# Designing a minibinder against the glycine cleavage system H protein

A phenylalanine juts from a strand of the glycine cleavage system H protein, with a valine beside it and acidic side chains nearby. That patch is the site for an 83-residue helical minibinder. Every structure and binding outcome here is a computational prediction, and none has been measured.

Target sequence: MKYTKEHEWLRVEGDLVVVGITEHAATQLGDVVFIELPEIETVVAEGDEVAVIESVKAASDISAPMDGEIVAVNEKLVDKPGLVNDDPMAAWFFKMKVDDLSVLDDFMDEDEYQDLIG

Starting binder: SREEERIAREFLAAVRELPGKSPELRRLLAEAEAIPLDDPGATQLMYDFFGVVNREYPRPSKEFKAKGAAARKAVREAAQRRQ

The two are predicted to dock like this:
């Protein structure tokens, strides 16, 4: 499992990268009340805003962690945004196809991420 | 505030014009139109409403999305003022 400085977790599933937010990020947001997910087949570049997540306390965007194409979205999160709070490591937002999975080597492992969040 | 109420009402008007609303959405719309944002029940009602709109209309125009985002911000700010 890999992590971004934006508090996303990244998991490899076959040739896809699965993206969600960490427990730390979910705790900082509070109870999530609204999620907007990208359209399937959207081509994205690293840093593009691809999803919206809102609580009563805050609104944030989820940025694409790398170049790629959105191939799946977790529609359960639109119906039940609170799943992100219940089990953030299971509440994946989207899956993306990337040209080269070795780009994941540039991201933090769990120990590095734990050092980042203290 | 009056501005937050106006922004929320503008979105409600946009939703009213949508074709094919479910019975659930029609009910929530009527409730949202009747409740002022300073009512203690408004925050939960409005977020239930936003969720149903998002589920039933998953690919809105840019203009509709912008109005929805502004309305959600207005509701969030009104809720924060009550805390």
């Amino acid at each position: 499992m890999k992590y971004t400085k934006e508090h996303e977790w990244l998991r490899v599933e076959g040739d896809l990268v699965v993206v969600g937010i960490t427990e730390h990020a979910a705790t900082q947001l509070g109870d999530v009340v609204f999620i907007e997910l990208p359209e399937i087949e959207t081509v994205v570049a690293e840093g593009d805003e691809v999803a919206v997540i809102e609580s009563v306390k805050a609104a944030s965007d989820i940025s694409a962690p790398m170049d790629g194409e959105i191939v799946a979205v977790n529609e359960k999160l639109v119906d039940k945004p609170g799943l992100v709070n219940d089990d953030p490591m299971a509440a994946w937002f989207f899956k993306m196809k990337v040209d080269d999975l070795s780009v994941l080597d540039d991201f933090m492992d769990e120990d590095e991420y734990q050092d980042l969040i203290g | 505030s009056r501005e937050e109420e106006r922004i929320a009402r503008e979105f409600l008007a946009a939703v009213r014009e949508l074709p094919g609303k479910s019975p659930e959405l029609r009910r929530l719309l009527a409730e949202a139109e009747a409740i002022p944002l300073d009512d203690p029940g408004a925050t939960q009602l409005m977020y239930d409403f936003f969720g149903v709109v998002n589920r039933e209309y998953p690919r809105p125009s840019k203009e509709f999305k912008a109005k929805g985002a502004a309305a959600r911000k207005a509701v969030r700010e009104a809720a924060q003022r009550r805390q």

The phenylalanine is target F34, and the binder starts with F50, N54 and R72 against it. Each round modifies the incumbent, the best design so far, and substitutions carry forward only when the variant replaces it.

1. Y to Q at position 47, F to E at position 50 and R to Y at position 72 have a strongly detrimental effect on predicted binding. Originally, Y47 rests on target V33, F50 and R72 meet target F34, and R72 forms a salt bridge with target E54. The variant cannot be placed reliably, perhaps because it gives up both aromatic packing and a charge pair.

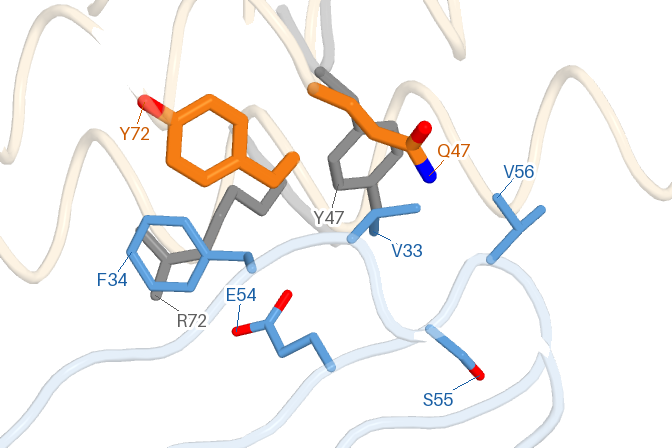
Y to Q at position 47 and R to Y at position 72 are overlaid on the earlier pose, with old side chains gray, new ones orange and target residues, including V33, F34 and E54, blue. Here and below, any dashes link polar atoms that lie close in one sampled model; the text follows the consensus of the predictions, so the two can differ.

2. G to V at position 51 improves predicted affinity. The glycine, in helix 3, has no steady contact, whereas valine reaches target D79 and P81, and binder N54 gains contact with target V78. A small branched side chain seems to fill an empty space, and this design becomes the incumbent.

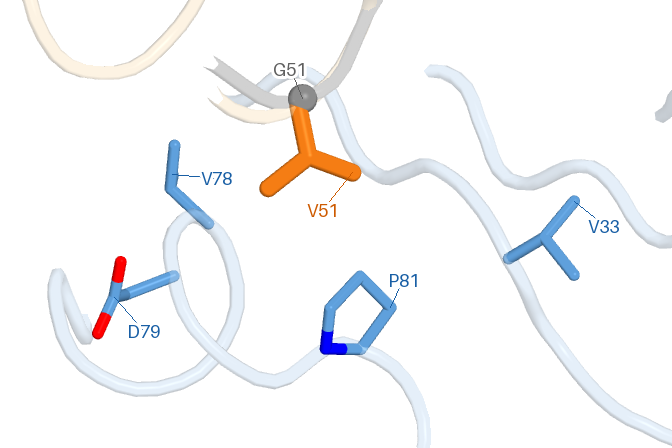
G to V at position 51 is shown with target V78, D79 and P81.

3. With K to Y at position 65 and R to M at position 72, the modelled interface is likely far worse than the incumbent's. In helix 4, K65 pairs with target E36 and R72 with target E54. Neither replacement is charged, which may explain why no convincing pose emerges.

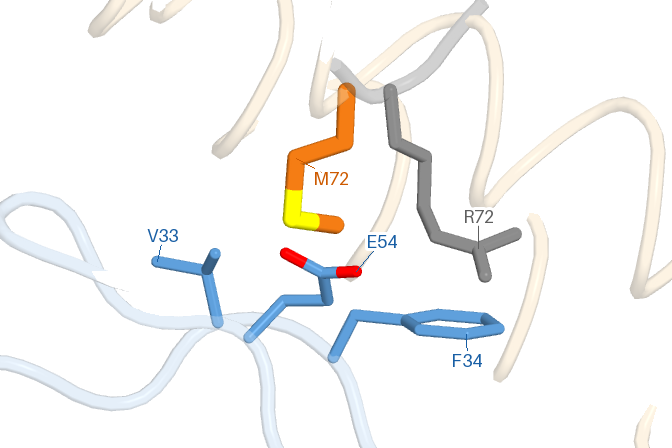
R to M at position 72 is shown with target V33, F34 and E54.

4. Y to F at position 47 is predicted to leave the complex about as stable as before. The ring keeps its contact with target V33 and adds target F34, so the hydroxyl appears dispensable. The incumbent retains tyrosine.

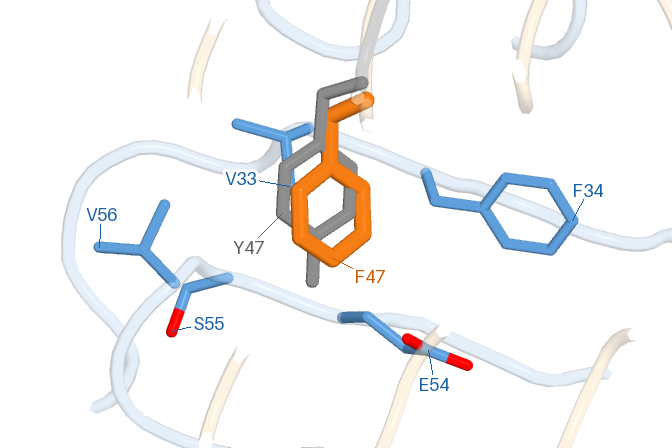
Y to F at position 47 appears beside target V33 and F34.

5. The computed effect of R to D at position 59 and R to M at position 76 is severely detrimental. Loop residue R59 lies against target E39, while R76 in helix 4 pairs with target E54 and lines target V56, K57 and A58. The variant has no dependable pose. Both an acid near a glutamate and a lost salt bridge could contribute.

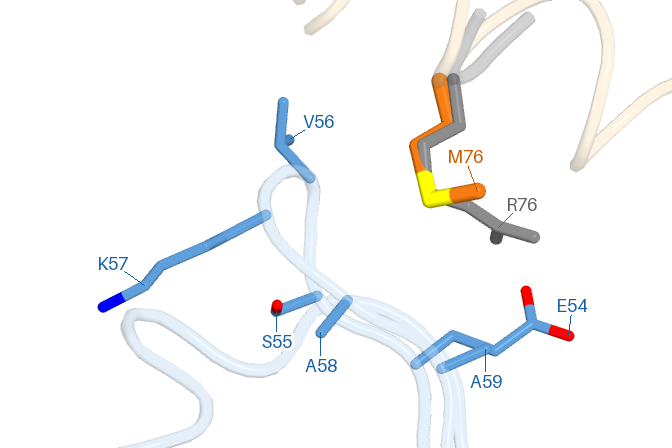
R to M at position 76 is shown with target E54 through A59.

6. R to K at position 55 leaves expected affinity essentially unaltered. Both side chains form a salt bridge from helix 3 to target D79, and lysine also nestles against it. Either positive group seems to serve, and the incumbent stands.

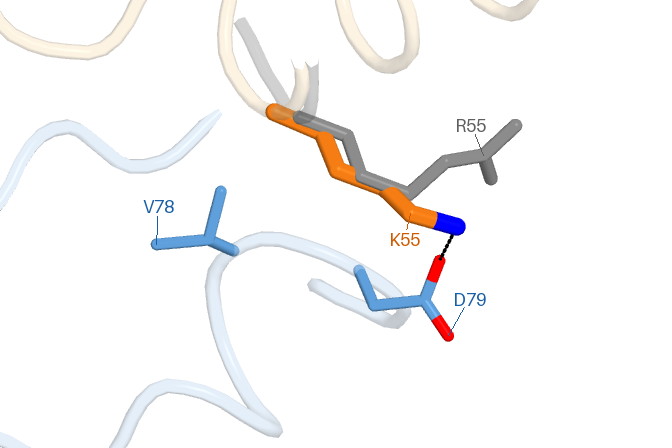
R to K at position 55 appears beside target V78 and D79.

7. N to Q at position 54, together with R to K at position 55, gives a modelled interface likely better than the incumbent's. Like asparagine, glutamine touches target F34 and V78 and hydrogen bonds to the backbone of target I35, while lysine keeps the bridge to target D79. Since lysine alone is neutral, the longer amide probably makes the difference, though the unchanged contacts do not show how. Both substitutions carry forward.

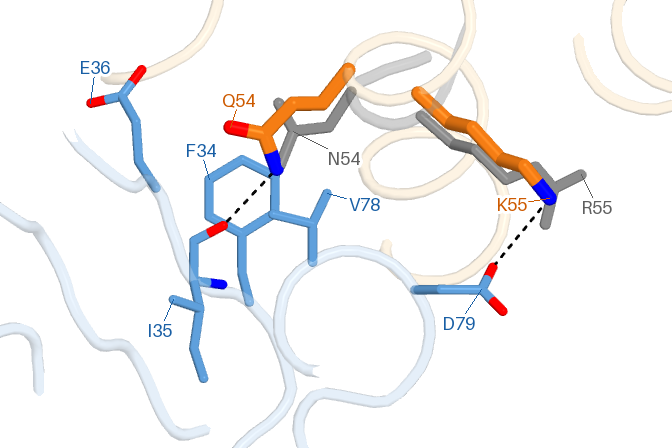
N to Q at position 54 and R to K at position 55 are shown with target F34, I35, V78 and D79.

8. R to Y at position 72 is predicted to destabilize the complex greatly. Arginine lies against target F34 while pairing with target E54. Tyrosine offers a ring but no positive charge, and this substitution alone leaves the binder without a reliable pose, suggesting that the charge pair matters.

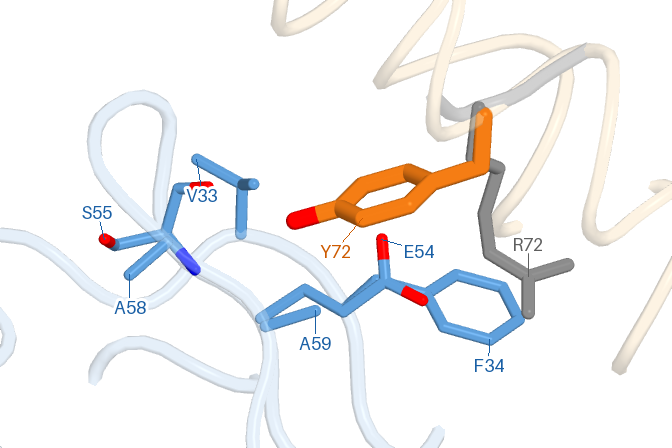
R to Y at position 72 is overlaid on the earlier pose near target F34 and E54.

9. R to P at position 2, V to G at position 51 and F to L at position 64 are detrimental to predicted binding. Positions 2 and 64 have no steady target contact before or after. Glycine gives up valine's contact with target D79 and only grazes target V78. Binder K65 loses its bridge to target E36, although Q54 gains contact with that glutamate and R59 with target E39. The loss fits round 2, but the other substitutions could also disturb their helices.

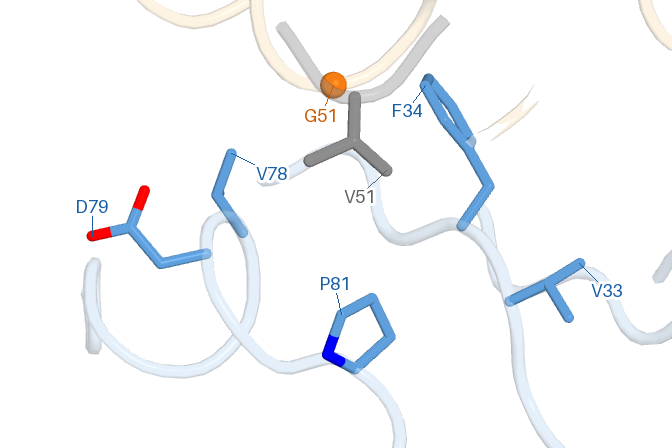
V to G at position 51 is shown with target V78, D79 and P81.

10. Y to I at position 47, F to K at position 50 and K to N at position 65 badly compromise predicted affinity. The variant lacks the rings that cover target V33 and F34 and the charge that pairs with target E36. With no trustworthy pose, these losses cannot be weighed separately.

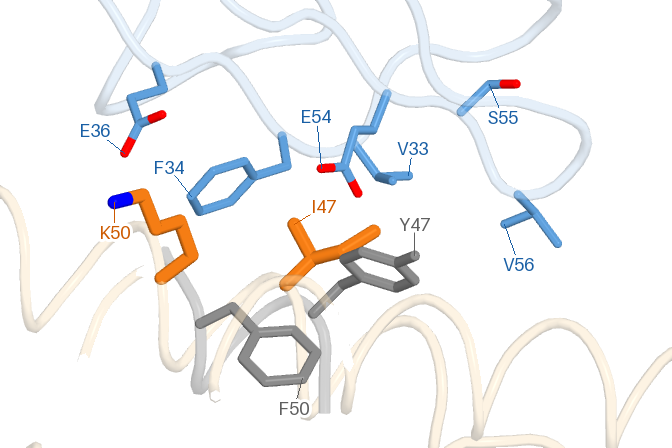
Y to I at position 47 and F to K at position 50 are overlaid on the earlier pose near target V33, F34 and E36.

11. With Q to L at position 44, Q to N at position 54 and K to R at position 55, the computed interface is likely worse. Leucine brushes target V56, where glutamine had no steady contact. Asparagine keeps target F34 and I35 but loses V78, and arginine touches target D79 without a salt bridge. Binder Y47 gains a hydrogen bond to target E54, but undoing round 7 plausibly costs more.

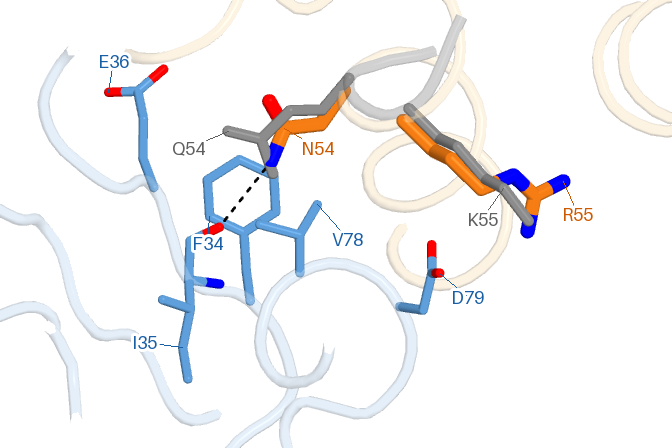
Q to N at position 54 and K to R at position 55 are shown with target F34, I35, V78 and D79.

12. Q to G at position 54 and R to L at position 72 sharply destabilize the modelled complex, leaving its arrangement uncertain. Glycine has no side chain to reach the backbone of target I35, and leucine cannot pair with target E54. Either loss could be responsible.

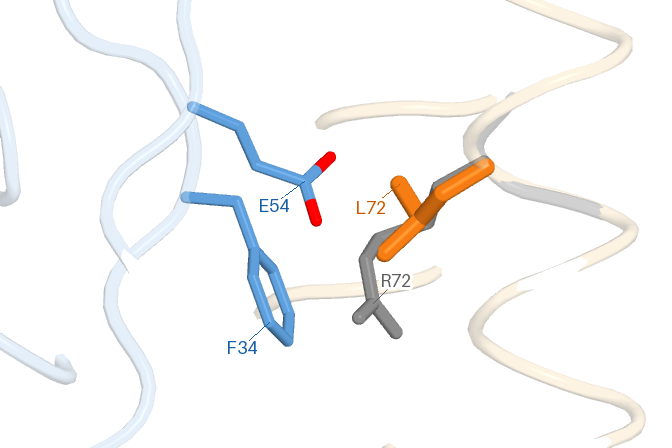
R to L at position 72 is overlaid on the earlier pose beside target F34 and E54.

13. The predicted effect of V to D at position 51, K to N at position 65 and R to W at position 72 is highly detrimental. Aspartate puts a negative charge where valine meets target D79, and the partners of target E36 and E54 disappear. No clear pose emerges, consistent with a poor charge match to this acidic surface.

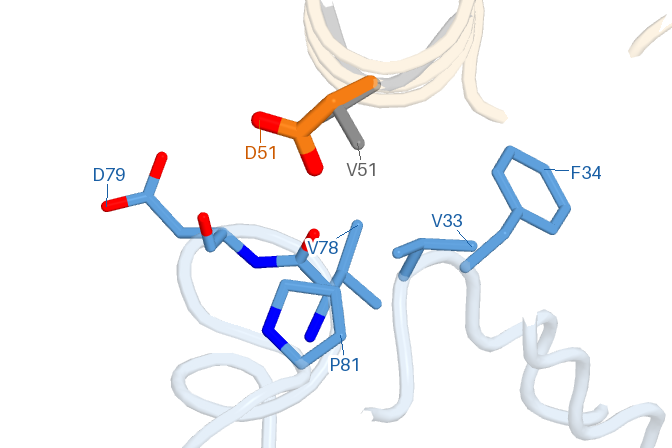
V to D at position 51 is overlaid on the earlier pose near target V78, D79 and P81.

14. Q to L at position 54, R to N at position 59 and Q to Y at position 80 greatly reduce expected affinity. Leucine touches target F34, E36 and V78 but cannot hydrogen bond to target I35. Tyrosine finds no steady contact where Q80 bonded to the backbone of target V56 and K57. Position 59 only skims target E39 either way. Elsewhere, binder Y47 gains a hydrogen bond to target E54 and R76 loses target A58. The missing backbone bonds are a plausible cause.

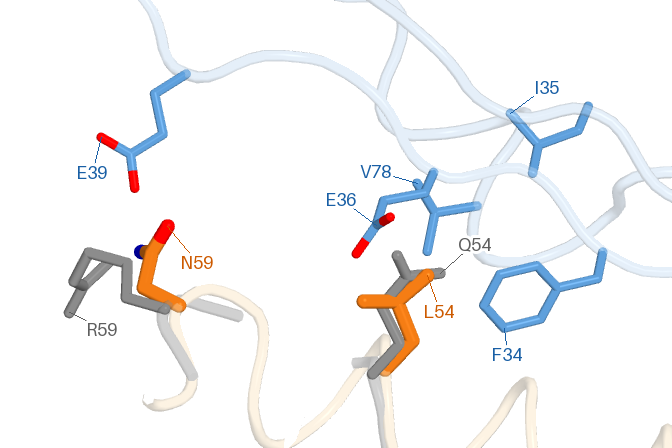
Q to L at position 54 and R to N at position 59 are shown with target F34, I35, E36 and E39.

15. Y to E at position 47, Q to N at position 54 and R to L at position 76 give a predicted interface likely far worse than the incumbent's. An acid replaces the ring on target V33 and F34, the amide reaching target I35 shortens, and target E54 loses an arginine partner. Any of these might explain why the binder finds no settled position.

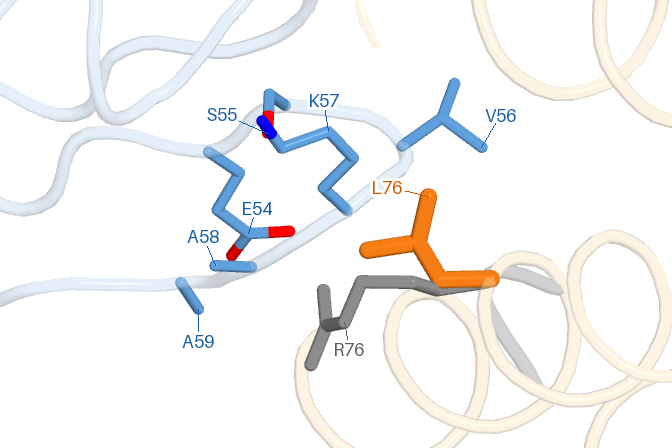
R to L at position 76 is overlaid on the earlier pose near target E54 through A59.

16. Q to M at position 44, Y to F at position 47 and Y to F at position 57 are predicted to stabilize the complex. Methionine adds a contact from helix 3 to target V33, F47 keeps target V33 and F34, and loop position 57 still has no steady contact. The new hydrophobic packing is an appealing explanation, given the neutral round 4, but methionine is never tested alone. All three substitutions join the incumbent.

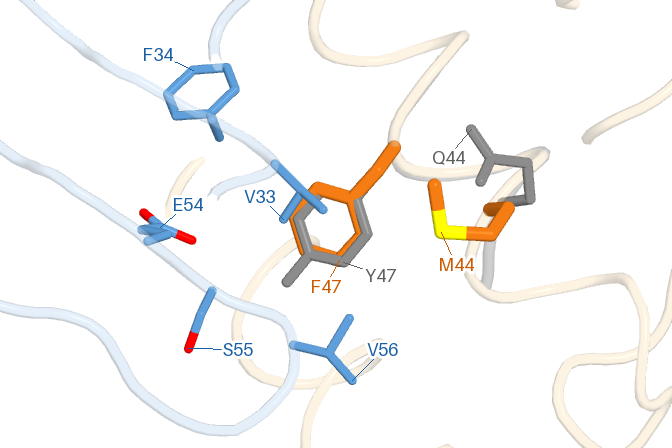
Y to F at position 47 and Q to M at position 44 appear with target V33, F34 and V56.

17. R to I at position 72 has a strongly detrimental effect on computed binding. Isoleucine lacks the reach and charge that arginine brings to target F34 and E54, and no reliable pose results. As in round 8, hydrophobic bulk seems a poor substitute.

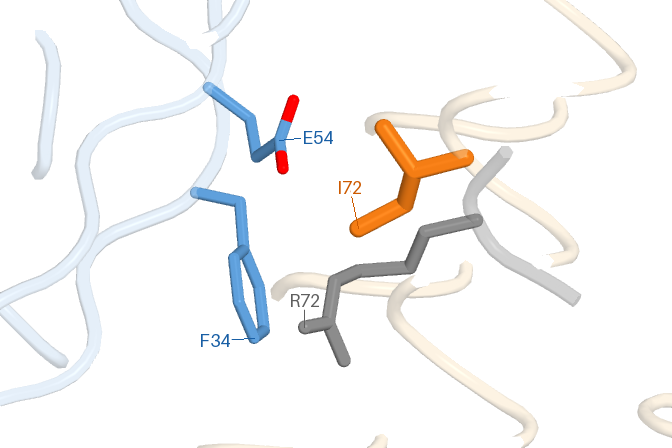
R to I at position 72 is shown with target F34 and E54.

18. T to F at position 43 leaves predicted affinity about the same. The ring keeps threonine's contact with target V56 and adds target V33, while binder F47 gains target E54. However, V51 loses target P81 and R76 loses target V56, so gains and losses may cancel. The incumbent keeps threonine.

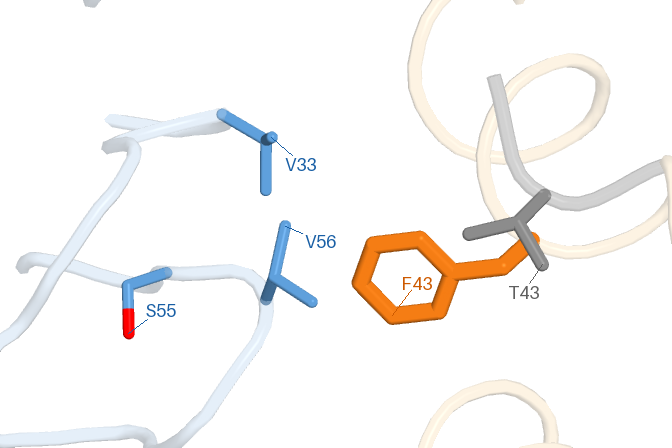
T to F at position 43 appears beside target V33, S55 and V56.

The best design overall comes from round 16, with a confidently modelled interface and far better predicted binding than the start. It carries Q to M at position 44, Y to F at position 47, G to V at position 51, N to Q at position 54, R to K at position 55 and Y to F at position 57.

Final binder: SREEERIAREFLAAVRELPGKSPELRRLLAEAEAIPLDDPGATMLMFDFFVVVQKEFPRPSKEFKAKGAAARKAVREAAQRRQ

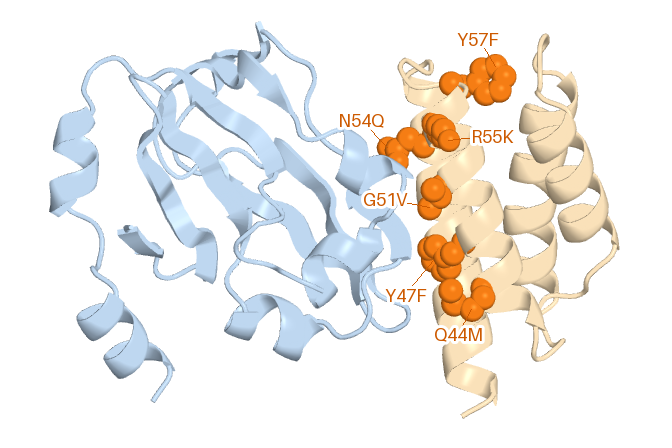
The final complex shows the target in pale blue and the binder in pale orange, with side chains that differ from the start as orange spheres.

The predictions favor a hydrophobic center on helix 3: M44 and aromatic rings at positions 47 and 50 covering target V33 and F34, with valine at position 51 against target D79 and P81. They also favor amides that reach the target backbone, with glutamine at position 54 for target I35 and, less certainly, at position 80 for target K57.

Around that center, they favor positive charges: K55 for target D79, K65 for target E36, and R72 and R76 for target E54. The evidence is clearest for R72, whereas F50, K65 and R76 change only alongside other residues. Designs are predicted to fare better when they avoid neutral replacements for those arginines, charges in the hydrophobic center, glycine at position 51 and side chains that give up the backbone hydrogen bonds.